Client: How does a small protein grip a mostly helical site where greasy side chains, which favor burial, sit among charged ones, which favor water? The target is a winged helix DNA-binding domain-containing protein from Actinomycetes, and the design is a 93-residue minibinder.

Target: MTARVGNAEDGIVQGKGSQGEHPRFALEPTLSHPVRFSIVAALAAVESLPFGDLRDELAVSDSVLSKQIAELETGGLVRAAKSFVGKRPRTTLSLTADGLRRWKRHLEAMRAIVGDA

Starting binder: SNILEKFEKRLKKAGFSEKIIEQVEEVLEEIAKVGSELLALQALAQISAKISEAQNAPNPKEREKTITALAKFLDAMEKIVEAKKDKAKDKDQ

A model of the two together, with the target as the first chain:
Amino acid sequence: MTARVGNAEDGIVQGKGSQGEHPRFALEPTLSHPVRFSIVAALAAVESLPFGDLRDELAVSDSVLSKQIAELETGGLVRAAKSFVGKRPRTTLSLTADGLRRWKRHLEAMRAIVGDA
Amino acid sequence: SNILEKFEKRLKKAGFSEKIIEQVEEVLEEIAKVGSELLALQALAQISAKISEAQNAPNPKEREKTITALAKFLDAMEKIVEAKKDKAKDKDQ
């Protein structure tokens, strides 16, 4: 018996059905931040991007982007992969499988909210 | 236009100031000029969610937190929209 799985920390939020079933409760809290939203949206659209390309697309500083990427990595939505272009190290960013799934859920929640408006 | 009118009525009913209502309208209009369906969806969903949150706030302190959160969200959206407008101008040059 594999026993009780899901005593994990997923349950620390009481939003599961406790506030009714309004679609806003299905929004990803991490993606309410507009910069993090834009990062994930860009990565979903093209699958992956070098850090510098993403920085230039969003018109943010290295430090702002690095901080928001770290938040997304900690949250399990984004993965960083190191490689080289010539002699220069490059960090390429992509969505995790879980990140893509949570992005799609977030989109559907937004659509439901706007459709009910 | 119909969505803007519905939001204006909802925002007034939820107790948002005229200043925030004007900011909502301006942000949505600027997003429309940029032509980003995704930015529009994000803005509409978050604004609507904050209206609902304010209407269901258990006390005035929580309502004020929601109002402040909406204002901060709108400020951040303005910066993102402005950045997209600057990129469009650069490509046209």

Consultant: The binder faces the site with helices 3 and 4. Every structure and outcome here is a model's prediction, not a laboratory measurement.

Client: Tighter or looser binding after R10Q, K84R and K87Y?

Consultant: Looser, by prediction. On helix 4, K87 trades its salt bridge to target E57 for tyrosine packing against target D56, while positions 10 and 84 lose faint contacts. The missing charge pair may contribute.

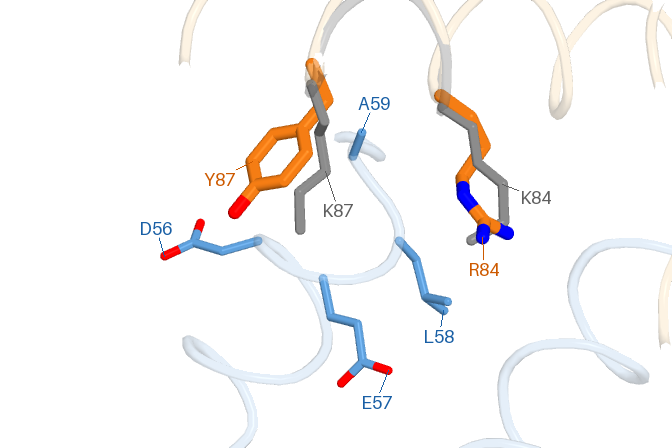
K87Y and K84R near target D56, E57 and L58, with old side chains gray, new ones orange and target residues blue. Only one of the repeated predictions is pictured each time, with dashes for its possible hydrogen bonds; the text goes by what most predictions agree on, which may be fewer bonds.

Client: Is my colleague right that L11Q, Q46Y and I80Y weaken binding?

Consultant: Yes, predicted binding is far weaker. Q46 lay against target S32 and I80 against target P34, while L11 had no stable contact. The variant cannot be placed reliably, so the cause is unclear.

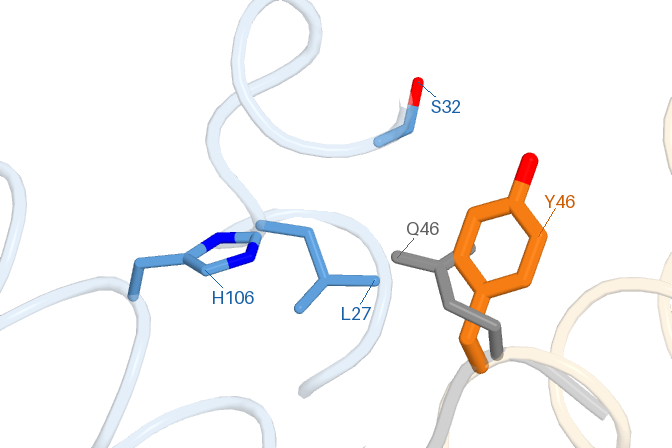
Q46Y overlaid on the earlier pose, near target L27, S32 and H106.

Client: How do L41M, L44E, F73L and K87V alter recognition?

Consultant: Modelled recognition worsens sharply, and the binder shifts. L41 covered target M110, R111 and V114, but methionine keeps only M110. E44 puts a charge by greasy target V114 and only grazes it, L73 loosens from target P34, and V87 gives up the salt bridge.

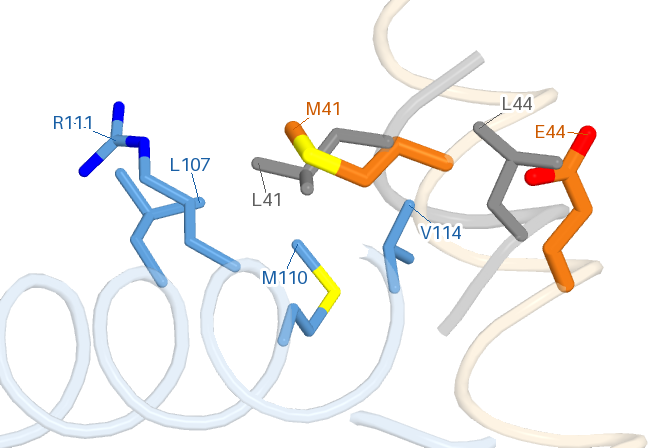
L41M and L44E beside target M110, R111 and V114.

Client: Is Q42E with A45N and F73L an upgrade?

Consultant: No, a large predicted downgrade, with no dependable pose. Q42 rested on target F37, and A45 on target M110 and I113. Added charge and polarity may suit those nonpolar surfaces poorly, though position 73 changes too.

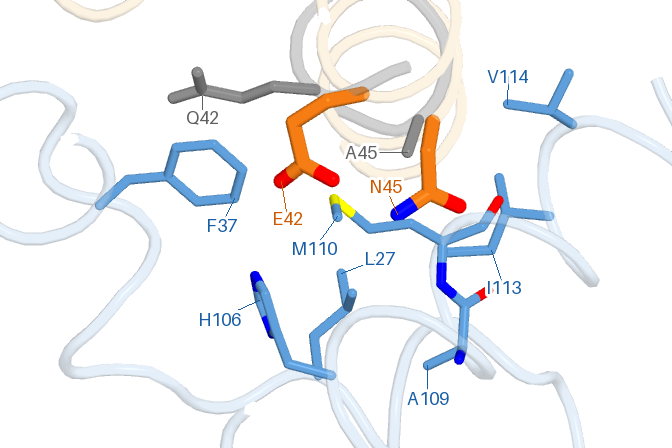
Q42E and A45N overlaid on the earlier pose, near target F37, M110 and I113.

Client: Tighter or looser with F7L, N56P and F73M?

Consultant: Much looser, in the model. F73 packed against target P34, which methionine merely brushes. Positions 7 and 56 lose slight contacts, and proline may disturb helix 3. New hydrogen bonds from binder Q42 do not compensate.

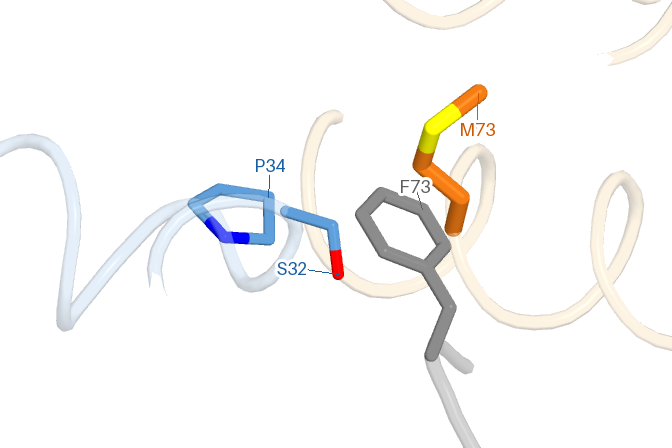
F73M beside target S32 and P34.

Client: My colleague expects L38R to bind more poorly. Does it?

Consultant: Yes, far more poorly by prediction, and no convincing pose emerges. On helix 3, L38 nestled against target F37 and W103. That aromatic patch probably prefers a compact hydrocarbon to a long, charged side chain.

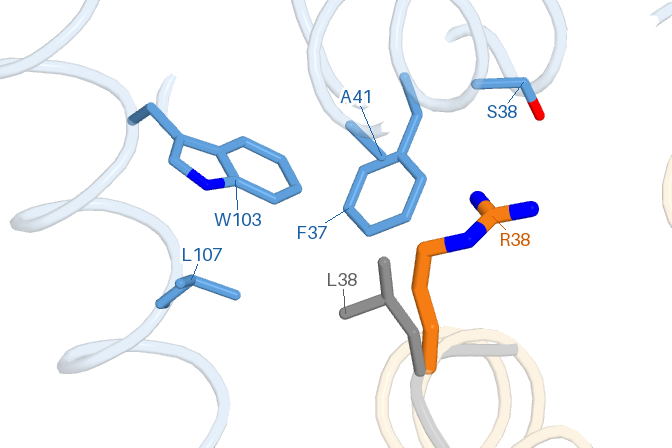
L38R overlaid on the earlier pose, near target F37 and W103.

Client: What do A49M, F73Y and I80E do to recognition?

Consultant: Predicted recognition deteriorates greatly. M49 extends beyond target R24 to L27 and I113, and E80 hydrogen-bonds to target S38. However, Y73 only skims target P34, and binder S52 leaves target R24. New contacts need not mean a better fit.

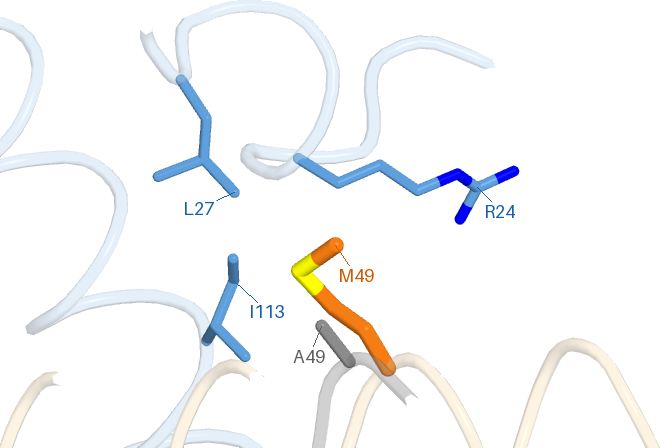
A49M among target R24, L27 and I113.

Client: Is L41Y an upgrade?

Consultant: No, a steep computed downgrade. Tyrosine meets the same target M110, R111 and V114 as leucine, so the contacts do not explain it. Perhaps the rigid ring fits less well.

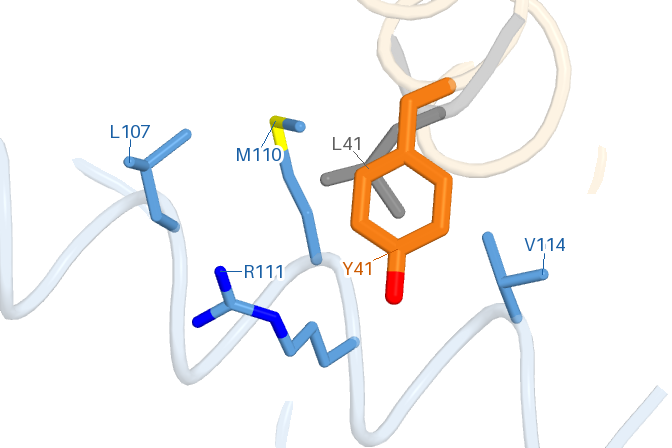
L41Y against target M110, R111 and V114.

Client: Tighter or looser after M77L?

Consultant: Tighter, by prediction, and this candidate becomes the working design. Both side chains pack from helix 4 onto target P34. The contacts give no reason, but less flexible leucine may lose less freedom on binding.

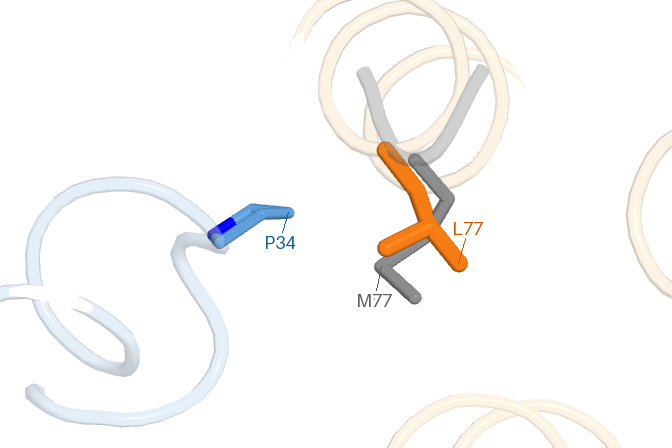
M77L beside target P34.

Client: Does A49Q weaken binding, as my colleague suspects?

Consultant: Yes, greatly, in the model. Glutamine keeps target R24 and adds I113, but neighboring binder S52 loses R24, as it did in the candidate with M49. Extra bulk here may crowd the arginine away.

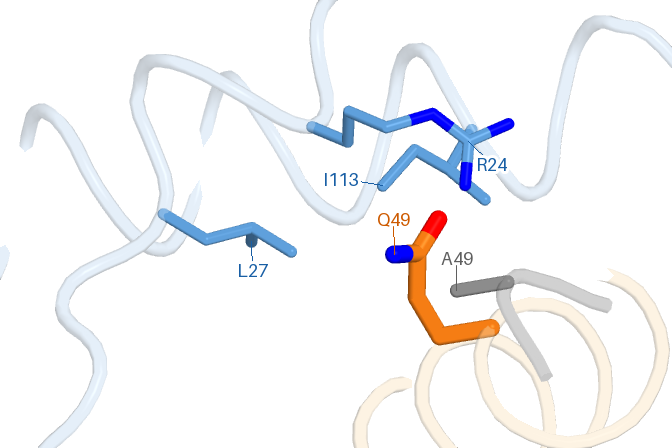
A49Q near target R24, L27 and I113.

Client: How is recognition affected by I3V, K6R, Q46N and L77A?

Consultant: It is predicted to suffer badly. The shorter N46 and A77 hardly reach target S32 and P34, where their predecessors packed, and neither helix 1 replacement holds the target. Lost reach is a plausible cause.

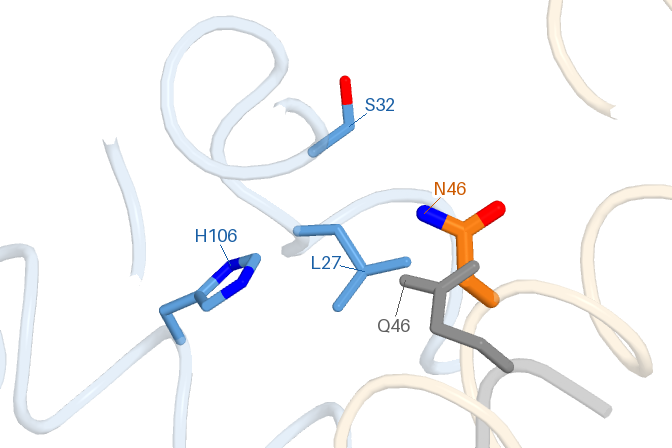
Q46N near target L27, S32 and H106.

Client: Are L38R, L77N and I80E together an upgrade?

Consultant: No, a major predicted downgrade, without a trustworthy pose. Nonpolar side chains that met target F37, W103, P34 and V35 all turn polar or charged. L38R was damaging alone, so this says little about the others.

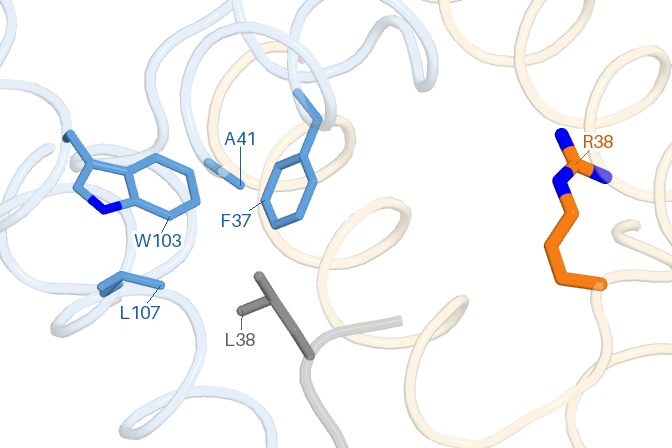
L38R overlaid on the earlier pose, by target F37, A41 and W103.

Client: Tighter or looser with F73L alone?

Consultant: Much looser, as modelled. Leucine still packs on target P34, and binder Q42 even gains contacts, so the explanation is uncertain. An aromatic face may suit the proline ring better in this setting.

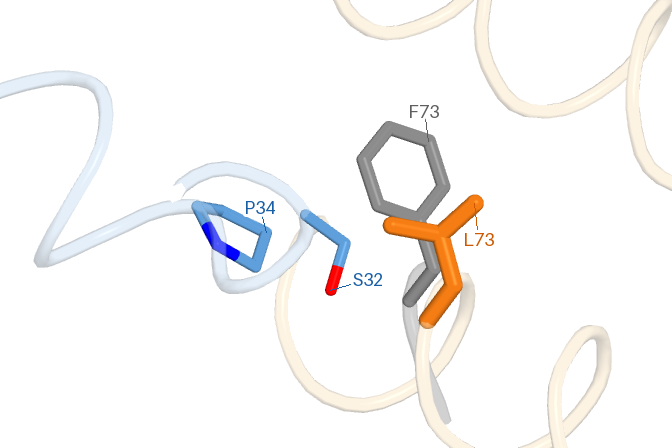
F73L next to target S32 and P34.

Client: My colleague thinks Q42H, S48G and I80H bind more poorly. True?

Consultant: No, predicted binding is stronger, and all three enter the working design. H42 keeps target F37 and adds packing and a backbone hydrogen bond at target S32. H80 keeps target P34 and V35 while hydrogen-bonding to S38, and G48 only grazes target I113. Histidine's ability to both pack and bond may help, but no replacement is isolated.

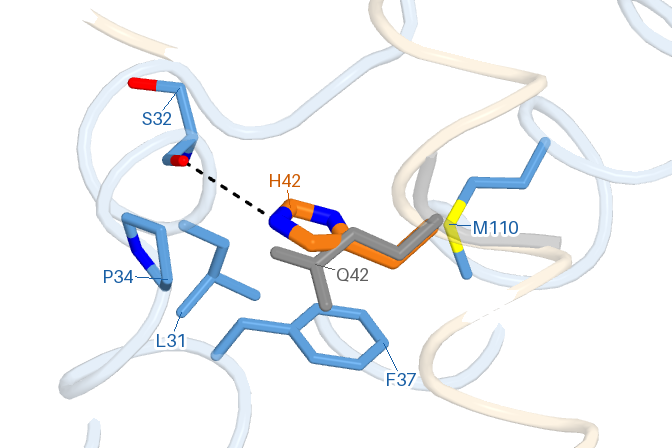
Q42H among target S32, P34 and F37.

Client: How do R10Y, L44V and K84D change recognition?

Consultant: Computed recognition falls steeply. V44 still meets target V114, but positions 10 and 84 lose light contacts, and binder F7 leaves target A117. Aspartate near target E57 may also be repelled.

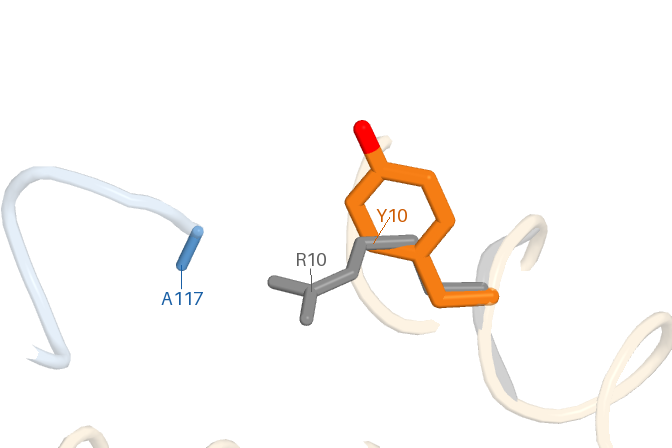
R10Y near target A117, with the old binder overlaid on the new pose.

Client: Is the candidate with L44I, Q46R, A49I and F73N an upgrade?

Consultant: No, a large downgrade in prediction. I44 keeps target V114, but N73 lets go of target S32 and P34, and R46 scarcely reaches S32. I49 packs on target R24 and I113, and again a larger residue there accompanies binder S52 losing R24.

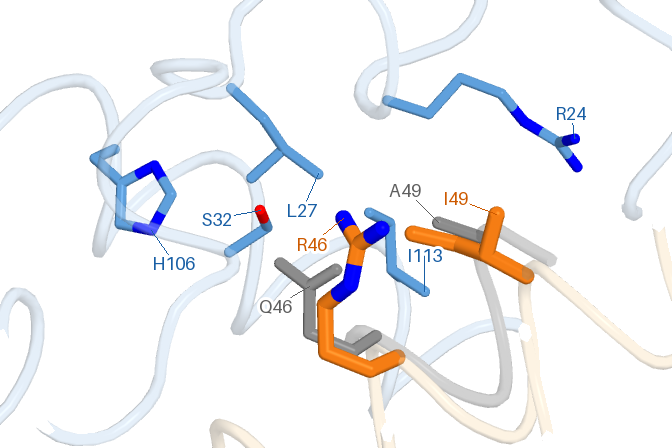
A49I and Q46R near target R24, S32 and I113.

Client: Tighter or looser after Q46Y, K72E and A76Q?

Consultant: Neither, really, by prediction, so the working design stays. Y46 and Q76 keep their predecessors' contacts with target S32 and P34, and position 72 stays off the interface. Tyrosine at 46 thus appears tolerable in this company.

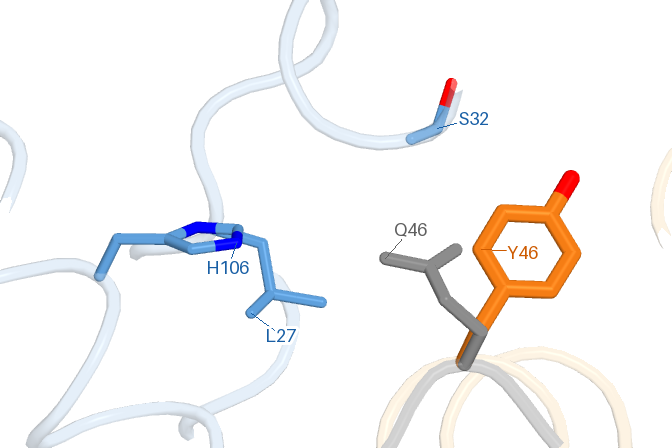
Q46Y beside target L27, S32 and H106.

Client: Is my colleague correct that F7Y, F73I, A76Q and K84L weaken binding?

Consultant: No, modelled binding strengthens, and this becomes the working design. Y7 keeps target A117, Q76 adds target H33 to P34, and L84 packs on target L58, which lysine only brushed. I73 withdraws from target P34, while binder H42 gains it. Other residues covering the proline may make F73 dispensable, though credit belongs to the set.

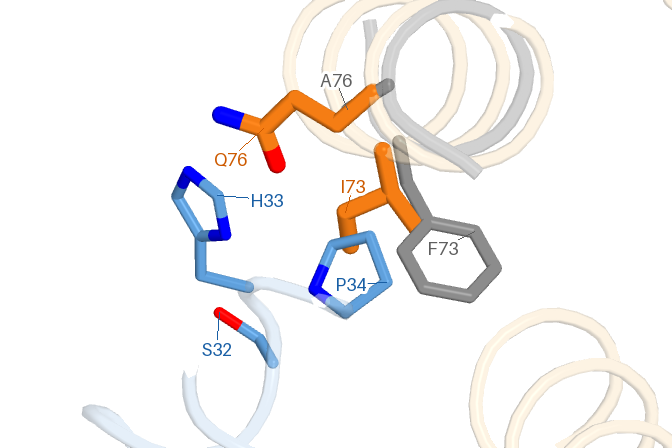
A76Q and F73I around target S32, H33 and P34.

Client: How do S52Q, L77A, H80V and L84N alter recognition?

Consultant: Predicted recognition worsens. Q52 adds target H22 to R24, but A77 loses target P34, V80 loses target V35 and the S38 hydrogen bond, and N84 loses target L58. Helix 4's thinner coverage probably outweighs the gain.

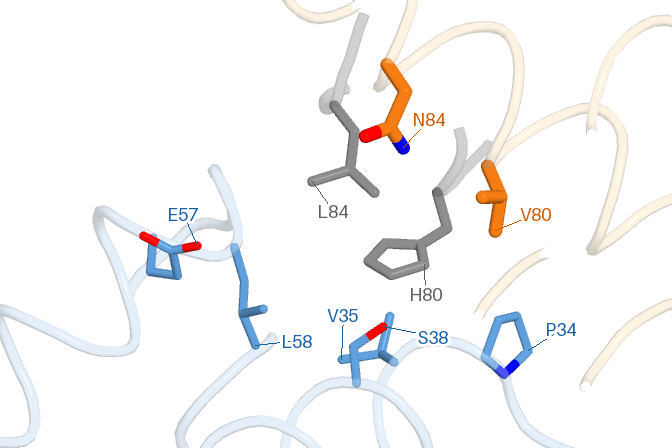
H80V and L84N near target P34, V35, S38 and L58.

Client: Which design comes out best?

Consultant: The one carrying F7Y, Q42H, S48G, F73I, A76Q, M77L, H80 in place of I80, and K84L. It is predicted to bind far better than the start, with a confidently modelled interface.

Final binder: SNILEKYEKRLKKAGFSEKIIEQVEEVLEEIAKVGSELLALHALAQIGAKISEAQNAPNPKEREKTITALAKILDQLEKHVEALKDKAKDKDQ

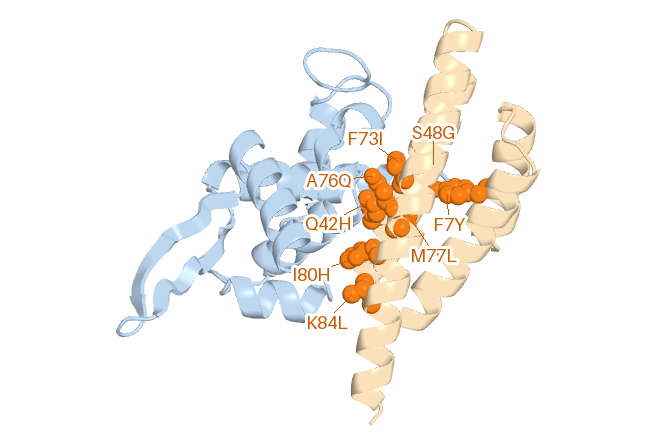
The final complex, with target pale blue, binder pale orange and side chains that differ from the start as orange spheres.

Client: So what does this target want?

Consultant: The predictions favor a nonpolar core on helix 3: L38 against target F37, and L41, L44 and A45 against target M110 and V114. They favor covering target P34 with binder H42, Q76, L77 and H80, the histidines also hydrogen-bonding to the target's S32 backbone and S38. At the edges, binder L84 meets target L58, K87 lies by target D56 and E57, and I3 and Y7 meet target A117. Many of these residues are supported only in combination.

The predictions disfavor arginine at binder position 38, tyrosine at 41, bulk at 49 and probably alanine at 77. Phenylalanine at 73 seems worth keeping unless other side chains cover the target's proline.